# Shaping a nanobody against a RelE/ParE family toxin

An arginine, long-armed and positively charged, stands on a largely helical face of the target, a type II toxin-antitoxin system RelE/ParE family toxin from Verrucomicrobiota. Hydrophobic and polar residues lie around it. All structures and binding effects here are computed, and only experiments could confirm them.

Target sequence: MIRVLLSERIKKTAGKLPPDVREKASQAIADVGPAFGDPHQHRGLGLRKLARRSYEVRVHLQWRVVFIYDGKTLIAYDVMNHDEVLLWLRGQRK

Starting nanobody: QVQLVESGGGLVQAGGSLRLSCAASGIFFVFTDFAWYRQDPGKQRALVARIDPEGSTNYDDSVKGRFTISRDNAKNTVHLQMNSLKPEDTAVYYCNADDASDGKEYWGQGTQVTVSS

Structure prediction before any mutation:
């Protein structure tokens, strides 16, 4: 089971989310550790690769939890809506 | 909305066991400290057991070795396994959540535990 850490960013974002989104984000973070690296469990969880070291889990119609993988640990980076994920991906290299 | 719902209380004979459950909704569970408190009539609530987001636990001395707090982040539940129960364990037990993401503390409605001699 891979270790999952919370970023300082997601800790602050979570407090600003509606309770139902906050709960589902928490659930996704709890589920991703046991599932990471098993393609069948990725599909069931809705875990999708975004880029070489980035993943997302959809937790609501509009919301995703974004993860960064450093080769050993997953970091739950932030909760973003669809448009924010797209902008984040394009802006990661200035 | 945020909600904590306790269950598993009841009447049990001394030496018996109970398992309390706390179902949490609407909180950032993975970044929340949980605790069980007890309240005796006319007294302030007293800490029984605490568990942090990383699973580190603390217990009141009177329950060490008999009670075990645990959390299931995937099911959004916290449990208190109460073994070797004594009549002095009789109290109302409350689930408490301190969600650091919003800086708020939440309480359940309580569940009665009664241990008969």
């Amino acid at each position: 089971m891979i270790r999952v850490l919370l970023s300082e960013r997601i800790k602050k974002t979570a407090g600003k989310l509606p309770p139902d989104v906050r709960e589902k984000a928490s659930q996704a973070i709890a589920d991703v550790g046991p599932a990471f690296g098993d393609p069948h469990q990725h599909r069931g969880l809705g875990l999708r690769k975004l880029a070489r070291r980035s993943y997302e889990v959809r937790v609501h119609l509009q919301w995703r939890v974004v993860f960064i993988y450093d080769g050993k640990t997953l970091i739950a980076y932030d909760v973003m809506n669809h448009d924010e994920v797209l902008l984040w991906l394009r802006g990661q290299r200035k | 909305q945020v909600q904590l719902v306790e269950s598993g209380g009841g009447l049990v004979q001394a030496g018996g066991s109970l398992r309390l459950s706390c179902a949490a909704s609407g909180i950032f569970f993975v970044f929340t400290d949980f605790a069980w408190y007890r309240q005796d009539p006319g007294k302030q609530r007293a800490l029984v057991a605490r568990i942090d987001p990383e699973g580190s636990t603390n217990y009141d001395d009177s329950v060490k070795g008999r009670f075990t707090i645990s959390r299931d982040n995937a099911k959004n539940t916290v449990h208190l396994q109460m073994n070797s129960l004594k009549p002095e364990d009789t109290a109302v037990y409350y689930c408490n959540a301190d969600d650091a993401s919003d800086g708020k503390e939440y309480w359940g409605q309580g569940t009665q535990v009664t241990v008969s001699s």

Numbering is sequential along each chain, rather than by an antibody scheme. The target's Arg22 begins in salt bridges with Asp99 and Asp102 of the binder's CDR3 loop, while CDR1 lies against the helices and Leu6 of a target strand. Every change is made in the binder, on the running best, which at first is the starting design.

## S101L

The binder's Ser101, in CDR3, rests against the target's Ala14. With leucine there, predicted binding is much weaker. The model finds no reliable placement for the nanobody, perhaps because leucine is too bulky for so close an approach.

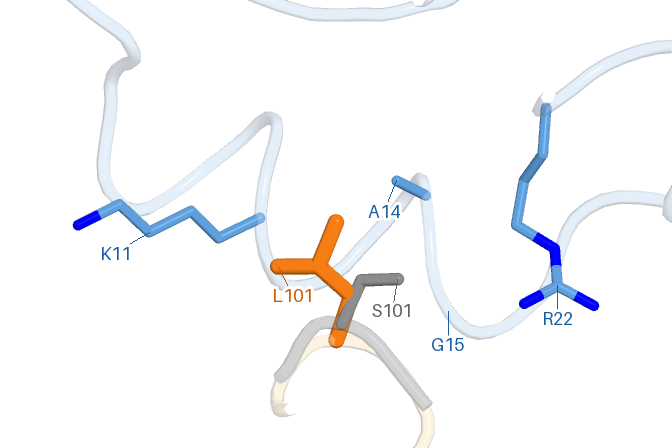
S101L near the target's Ala14 and Arg22, with the old side chain gray, the new one orange and target residues blue. Throughout, dashed lines are the polar contacts of just the one model drawn; the text goes by what most predictions agree on, which may be fewer bonds.

## D99W

Tryptophan replaces CDR3's Asp99, a charge partner of the target's Arg22. This variant comes out far behind in the prediction. No dependable pose emerges, and both the lost charge pair and the large ring could be responsible.

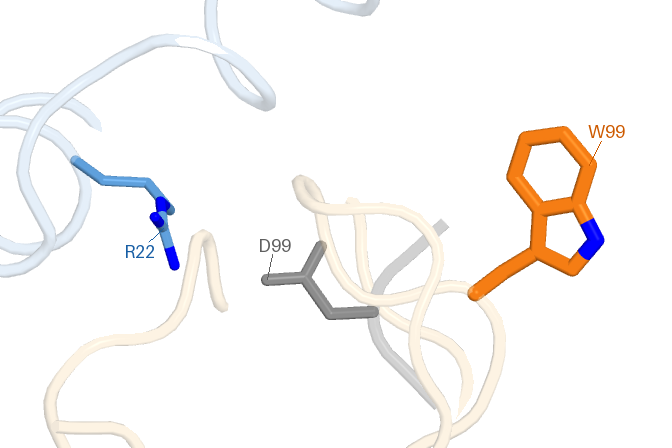
D99W beside the target's Arg22.

## G26L and F31D

In CDR1, Gly26 hydrogen-bonds through its backbone to the target's Glu23, and Phe31 lies against the target's Leu6 and Lys11. With leucine and aspartate in their places, predicted affinity decreases sharply. The binding geometry becomes uncertain. Leucine may strain the loop, or aspartate may suit the hydrophobic Leu6 poorly, but the two effects cannot be separated.

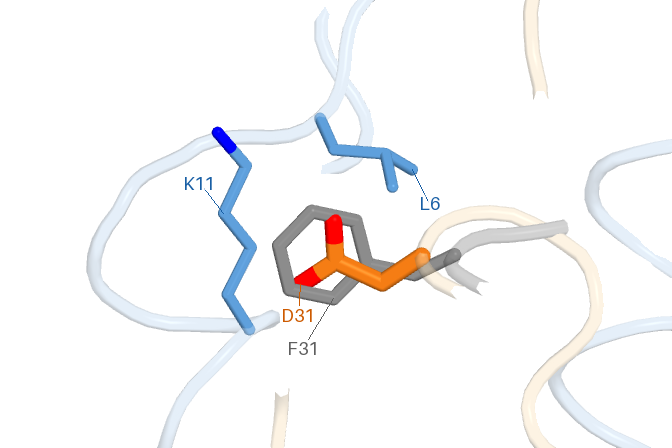
F31D near the target's Leu6 and Lys11, laid onto the earlier design's pose.

## F29Y

Phe29 of CDR1 forms a backbone hydrogen bond to the target's Ser26. Adding a hydroxyl to its ring makes the nanobody less likely to bind, by the model. Its placement is no longer clear. Tyrosine has the same backbone, so the original contact does not explain the loss.

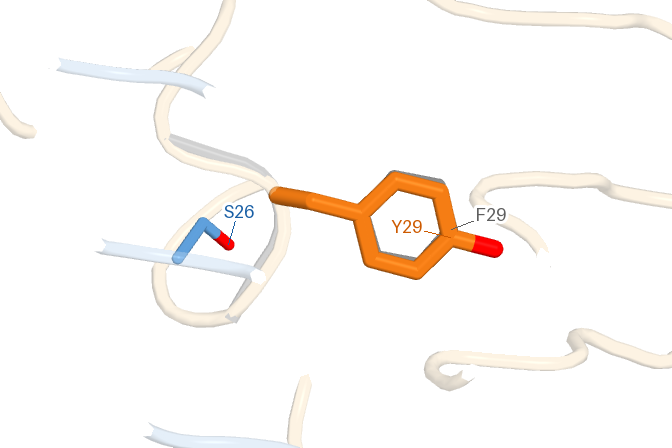
F29Y beside the target's Ser26.

## V30L and S101N

CDR1's Val30 touches the target's Leu6, Ser26 and Ile29, with a backbone hydrogen bond to Ser26, while CDR3's Ser101 meets the target's Ala14. Changed to leucine and asparagine, they give a variant that underperforms badly in silico. It has no settled pose. Both side chains grow, so crowding at either site is plausible.

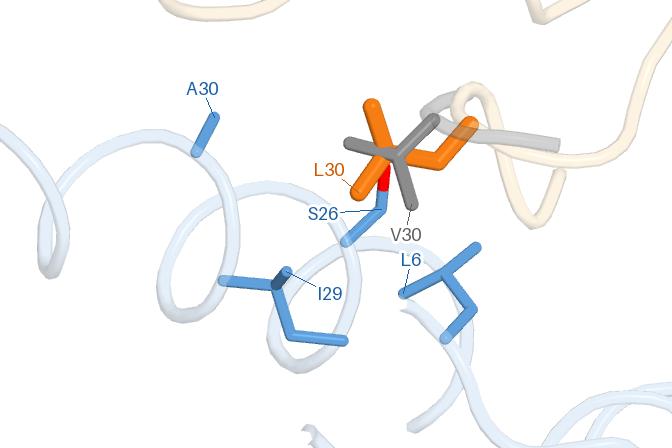
V30L among the target's Leu6, Ser26, Ile29 and Ala30.

## F31V

Valine replaces the binder's Phe31, whose ring spans the target's Leu6 and Lys11. Predicted binding is about the same, and the starting design remains the running best. Val31 reaches only Lys11, and the neighboring Val30 also loses Leu6, while framework Asn76 gains a packing contact with the target's Gln27. A ring at position 31 appears dispensable.

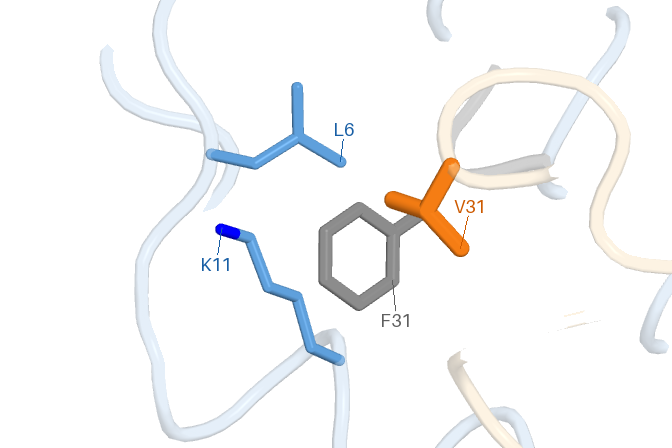
F31V near the target's Leu6 and Lys11.

## F31Y

The same Phe31, against the target's Leu6 and Lys11, now becomes tyrosine. Predicted affinity increases, making this variant the running best. Tyr31 keeps both contacts. Its hydroxyl may suit the polar surroundings of a lysine, although no new hydrogen bond appears to account for the gain.

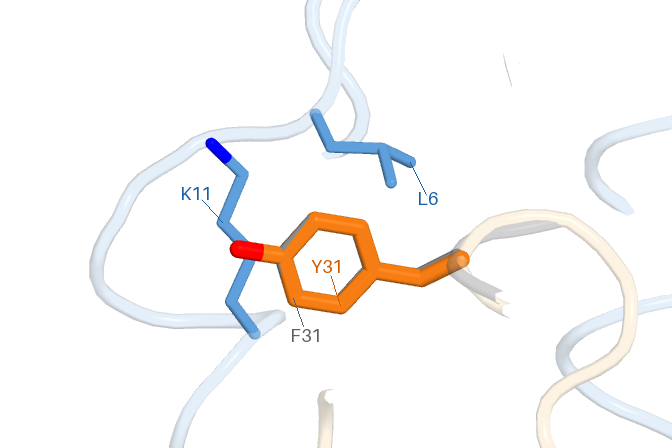
F31Y near the target's Leu6 and Lys11.

## D102T

Threonine replaces CDR3's Asp102, which in the running best touches the target's Gly15 and forms a salt bridge with Arg22. The variant comes out ahead in the prediction, and Thr102 is carried forward with Tyr31. The salt bridge and Gly15 contact give way to packing against Arg22. Exposed charge pairs often contribute little, and threonine's methyl group may fit well along the arginine's hydrocarbon arm.

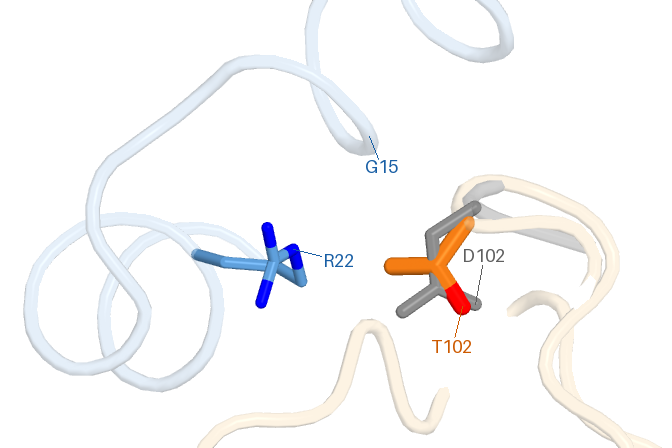
D102T beside the target's Gly15 and Arg22.

## F28H

Phe28 of CDR1 sits among the target's Ile10, Ala14, Arg22, Ser26 and Ile29. With histidine instead, the nanobody is far less likely to bind, by the model. No convincing complex forms. A smaller, more polar ring probably fills this largely hydrophobic hollow poorly.

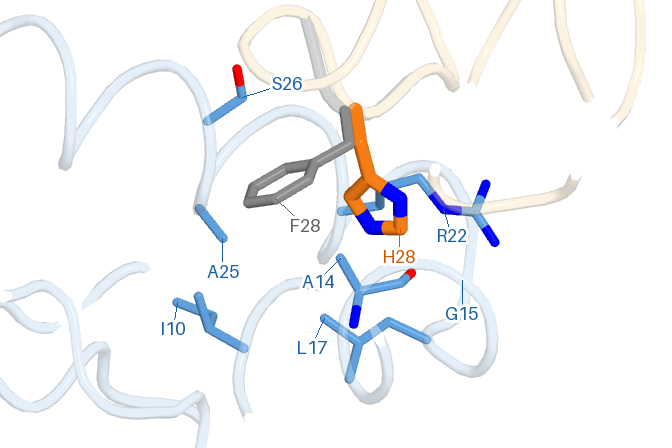
F28H near the target's Ile10, Ala14, Arg22 and Ser26, laid onto the earlier design's pose.

## Y31F and A100V

The binder's Tyr31, against the target's Leu6 and Lys11, returns to phenylalanine, and CDR3's Ala100, which has no lasting target contact, becomes valine. Predicted binding is much weaker. The model cannot place this variant with confidence. Since Phe31 supported a defined interface earlier, suspicion falls on Val100 disturbing the loop, though it is not tested alone.

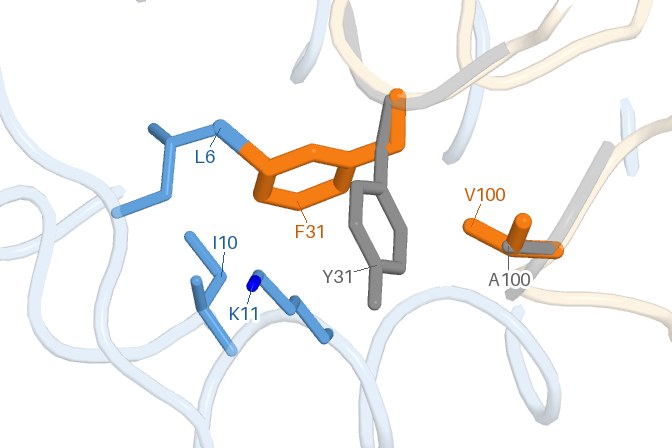
Y31F and A100V, with the target's Leu6, Ile10 and Lys11.

## F29R

Arginine takes the place of the binder's Phe29, whose backbone bonds to the target's Ser26. Predicted affinity decreases steeply. The pose is unresolved. Together with the tyrosine result, this suggests that a nonpolar ring here helps hold CDR1 in shape.

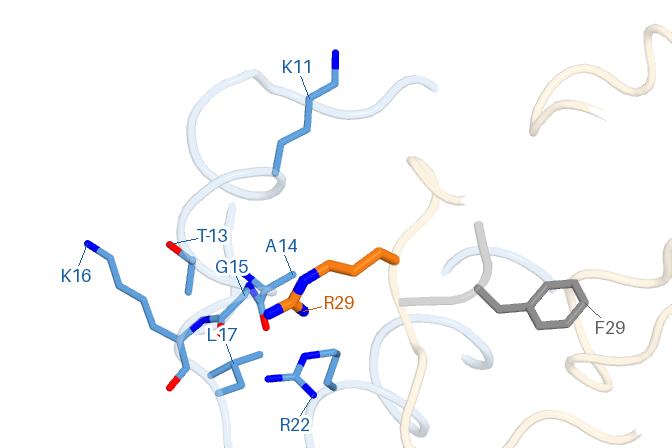
F29R with the target's Lys11, Ala14 and Arg22, laid onto the earlier design's pose.

## I27E

Ile27 of CDR1 only grazes the target's Arg22, Glu23 and Ser26. The glutamate variant falls far behind in the prediction. It finds no consistent orientation. Repulsion from Glu23 could be the cause, as could the loss of hydrophobic support within the loop.

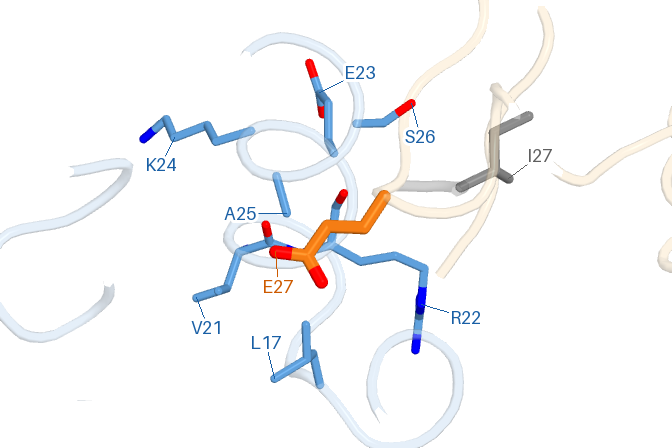
I27E near the target's Arg22, Glu23 and Ser26, laid onto the earlier design's pose.

## F28S

Serine replaces the binder's Phe28 amid the target's Ile10, Ala14, Arg22, Ser26 and Ile29. In silico, it underperforms by a wide margin. Docking becomes unreliable, as it does with histidine, consistent with a hollow that needs a large nonpolar occupant.

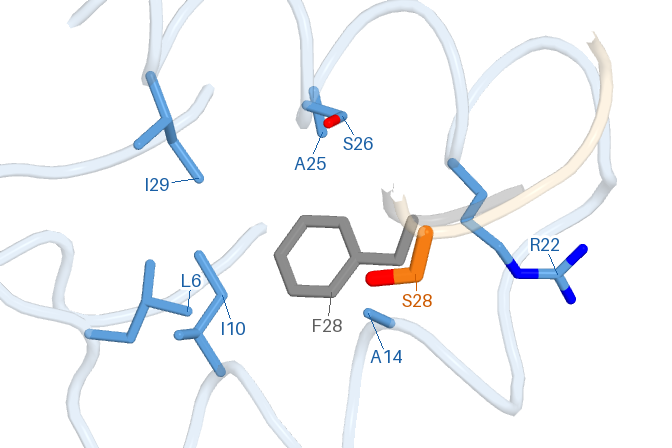
F28S near the target's Ile10, Ala14, Arg22 and Ile29, laid onto the earlier design's pose.

## G26M

The backbone of the binder's Gly26 now hydrogen-bonds to both Arg22 and Glu23 of the target. Methionine here leaves the nanobody much less likely to bind, by the model. No trustworthy arrangement results. Glycine may allow a backbone bend or a close approach that a side chain obstructs.

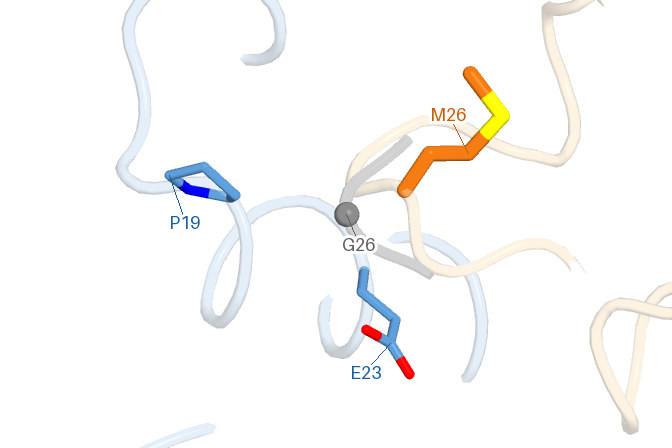
G26M near the target's Pro19 and Glu23, laid onto the earlier design's pose.

## F34M and A100G

Neither Phe34 in CDR1 nor Ala100 in CDR3 keeps steady contact with the target. With methionine and glycine, respectively, the variant outperforms the running best in silico and takes its place. The new residues also stay off the target, but the binder's Val30 gains a contact with the target's Ala30. The loops may settle differently, though neither change can be credited alone.

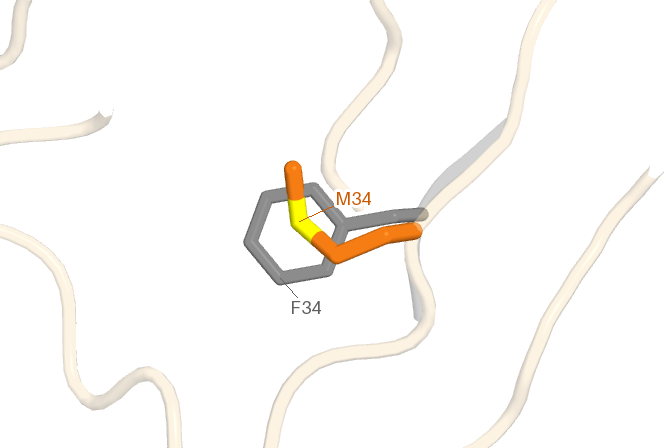
F34M, with no target residue close enough to draw.

## P53I

Isoleucine replaces Pro53 in CDR2, which makes no regular contact with the target. Predicted affinity is essentially unchanged, so the running best keeps proline. Ile53 also stays clear of the interface, which probably explains the tolerance.

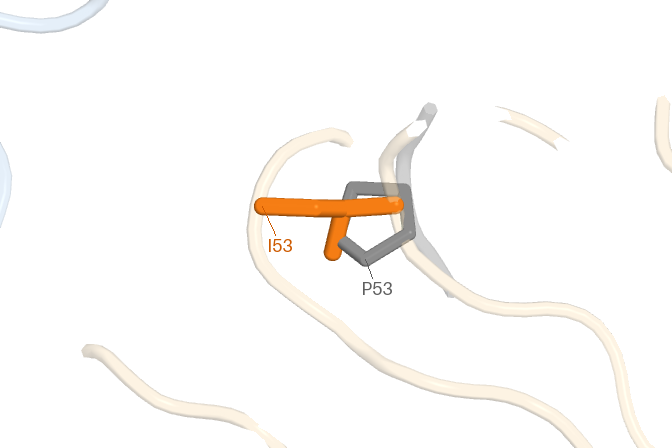
P53I, with no target residue close enough to draw.

## G26E

Glutamate replaces the binder's Gly26, the backbone partner of the target's Arg22 and Glu23. Predicted binding is far weaker. The complex is poorly defined. Repulsion from Glu23 may contribute, but uncharged methionine also fares badly, pointing to a need for glycine's small size or flexibility.

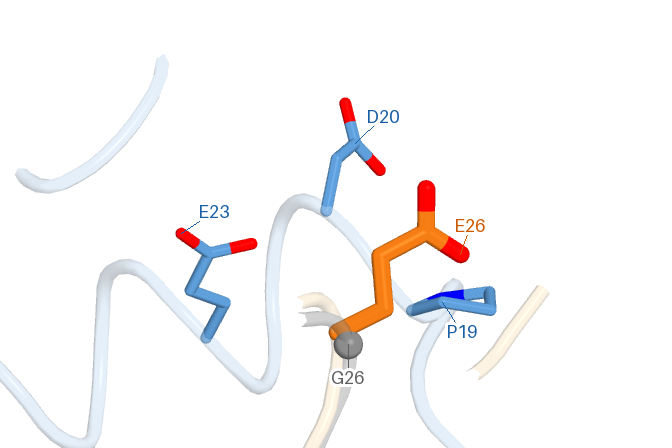
G26E near the target's Pro19, Asp20 and Glu23, laid onto the earlier design's pose.

## V30T

The binder's Val30 nestles against the target's Leu6, Ser26, Ile29 and Ala30 and retains its backbone bond to Ser26. With threonine, predicted affinity decreases greatly. No firm placement remains. The two side chains are nearly the same shape, so the likely cost is a hydroxyl among hydrophobic neighbors.

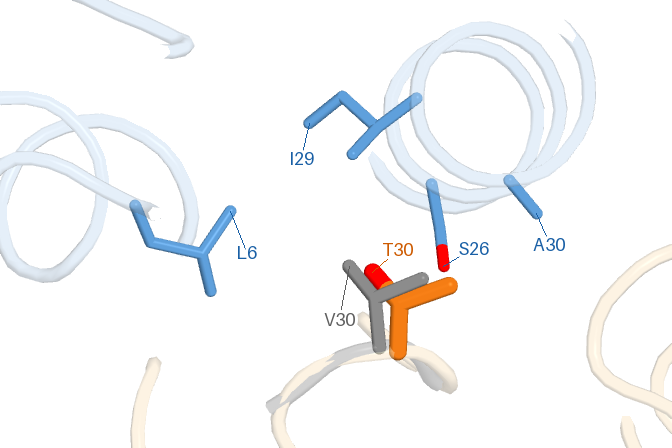
V30T among the target's Leu6, Ser26, Ile29 and Ala30.

## D33T and D52N

Asp33 in CDR1 and Asp52 in CDR2, both without persistent target contacts, become threonine and asparagine. The variant comes out level in the prediction and is not carried forward. Neither new residue engages the target, and the binder's Val30 loses its contact with the target's Ala30. That contact and these two charges seem to matter little.

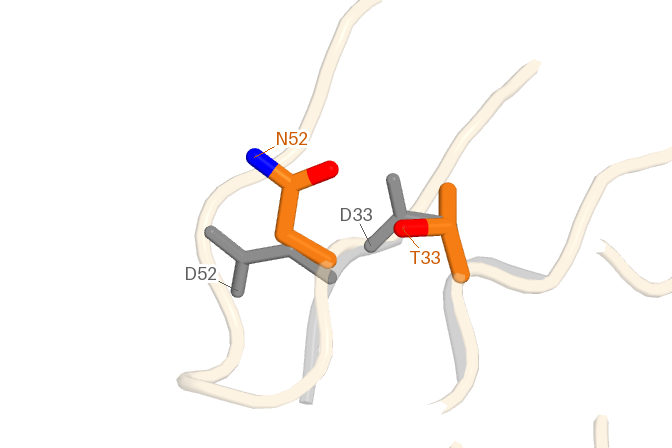
D33T and D52N, with no target residue close enough to draw.

## What this target wants from a binder

The best design overall carries F31Y, F34M, A100G and D102T. Its predicted binding is much stronger than that of the starting nanobody, and its interface is modelled with confidence.

Final nanobody: QVQLVESGGGLVQAGGSLRLSCAASGIFFVYTDMAWYRQDPGKQRALVARIDPEGSTNYDDSVKGRFTISRDNAKNTVHLQMNSLKPEDTAVYYCNADDGSTGKEYWGQGTQVTVSS

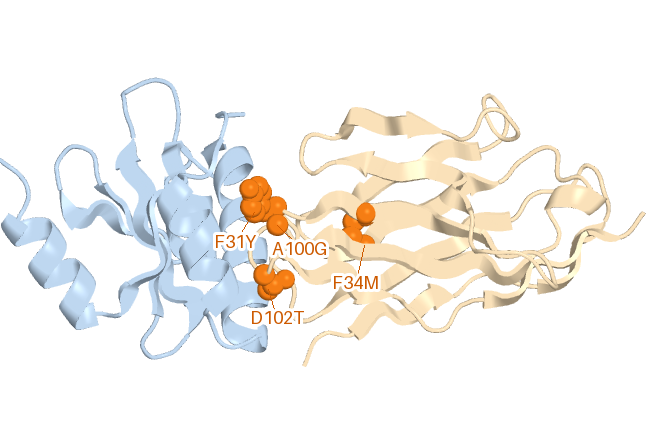
The whole final complex, with the target pale blue, the binder pale orange and side chains that differ from the start as orange spheres.

The predictions favor an interface carried mainly by CDR1. The binder's Phe28 supplies a large nonpolar ring against the target's Ile10, Ala14, Arg22, Ala25, Ser26 and Ile29, and Val30 adds a compact hydrophobic group by the target's Leu6, Ile29 and Ala30. Tyrosine is the preferred residue tried at position 31, over the target's Leu6 and Lys11. Backbone hydrogen bonds run from the binder's Gly26 to Arg22 and Glu23, and from Phe29 and Val30 to Ser26. Framework Asn76 rests against the target's Gln27.

In CDR3, the predictions favor a small Ser101 by the target's Ala14 and a neutral Thr102 against Arg22. Asp99 is preferred to tryptophan, although its original salt bridge is not among the final contacts. Met34 and Gly100 are supported only as a pair.

The changes to avoid, by the model, are a side chain at binder position 26, an acid at 27, more polar residues at 28 through 30, and bulk at 99 or 101. Even positions that touch the target lightly, or only through the backbone, appear to need the right side chain.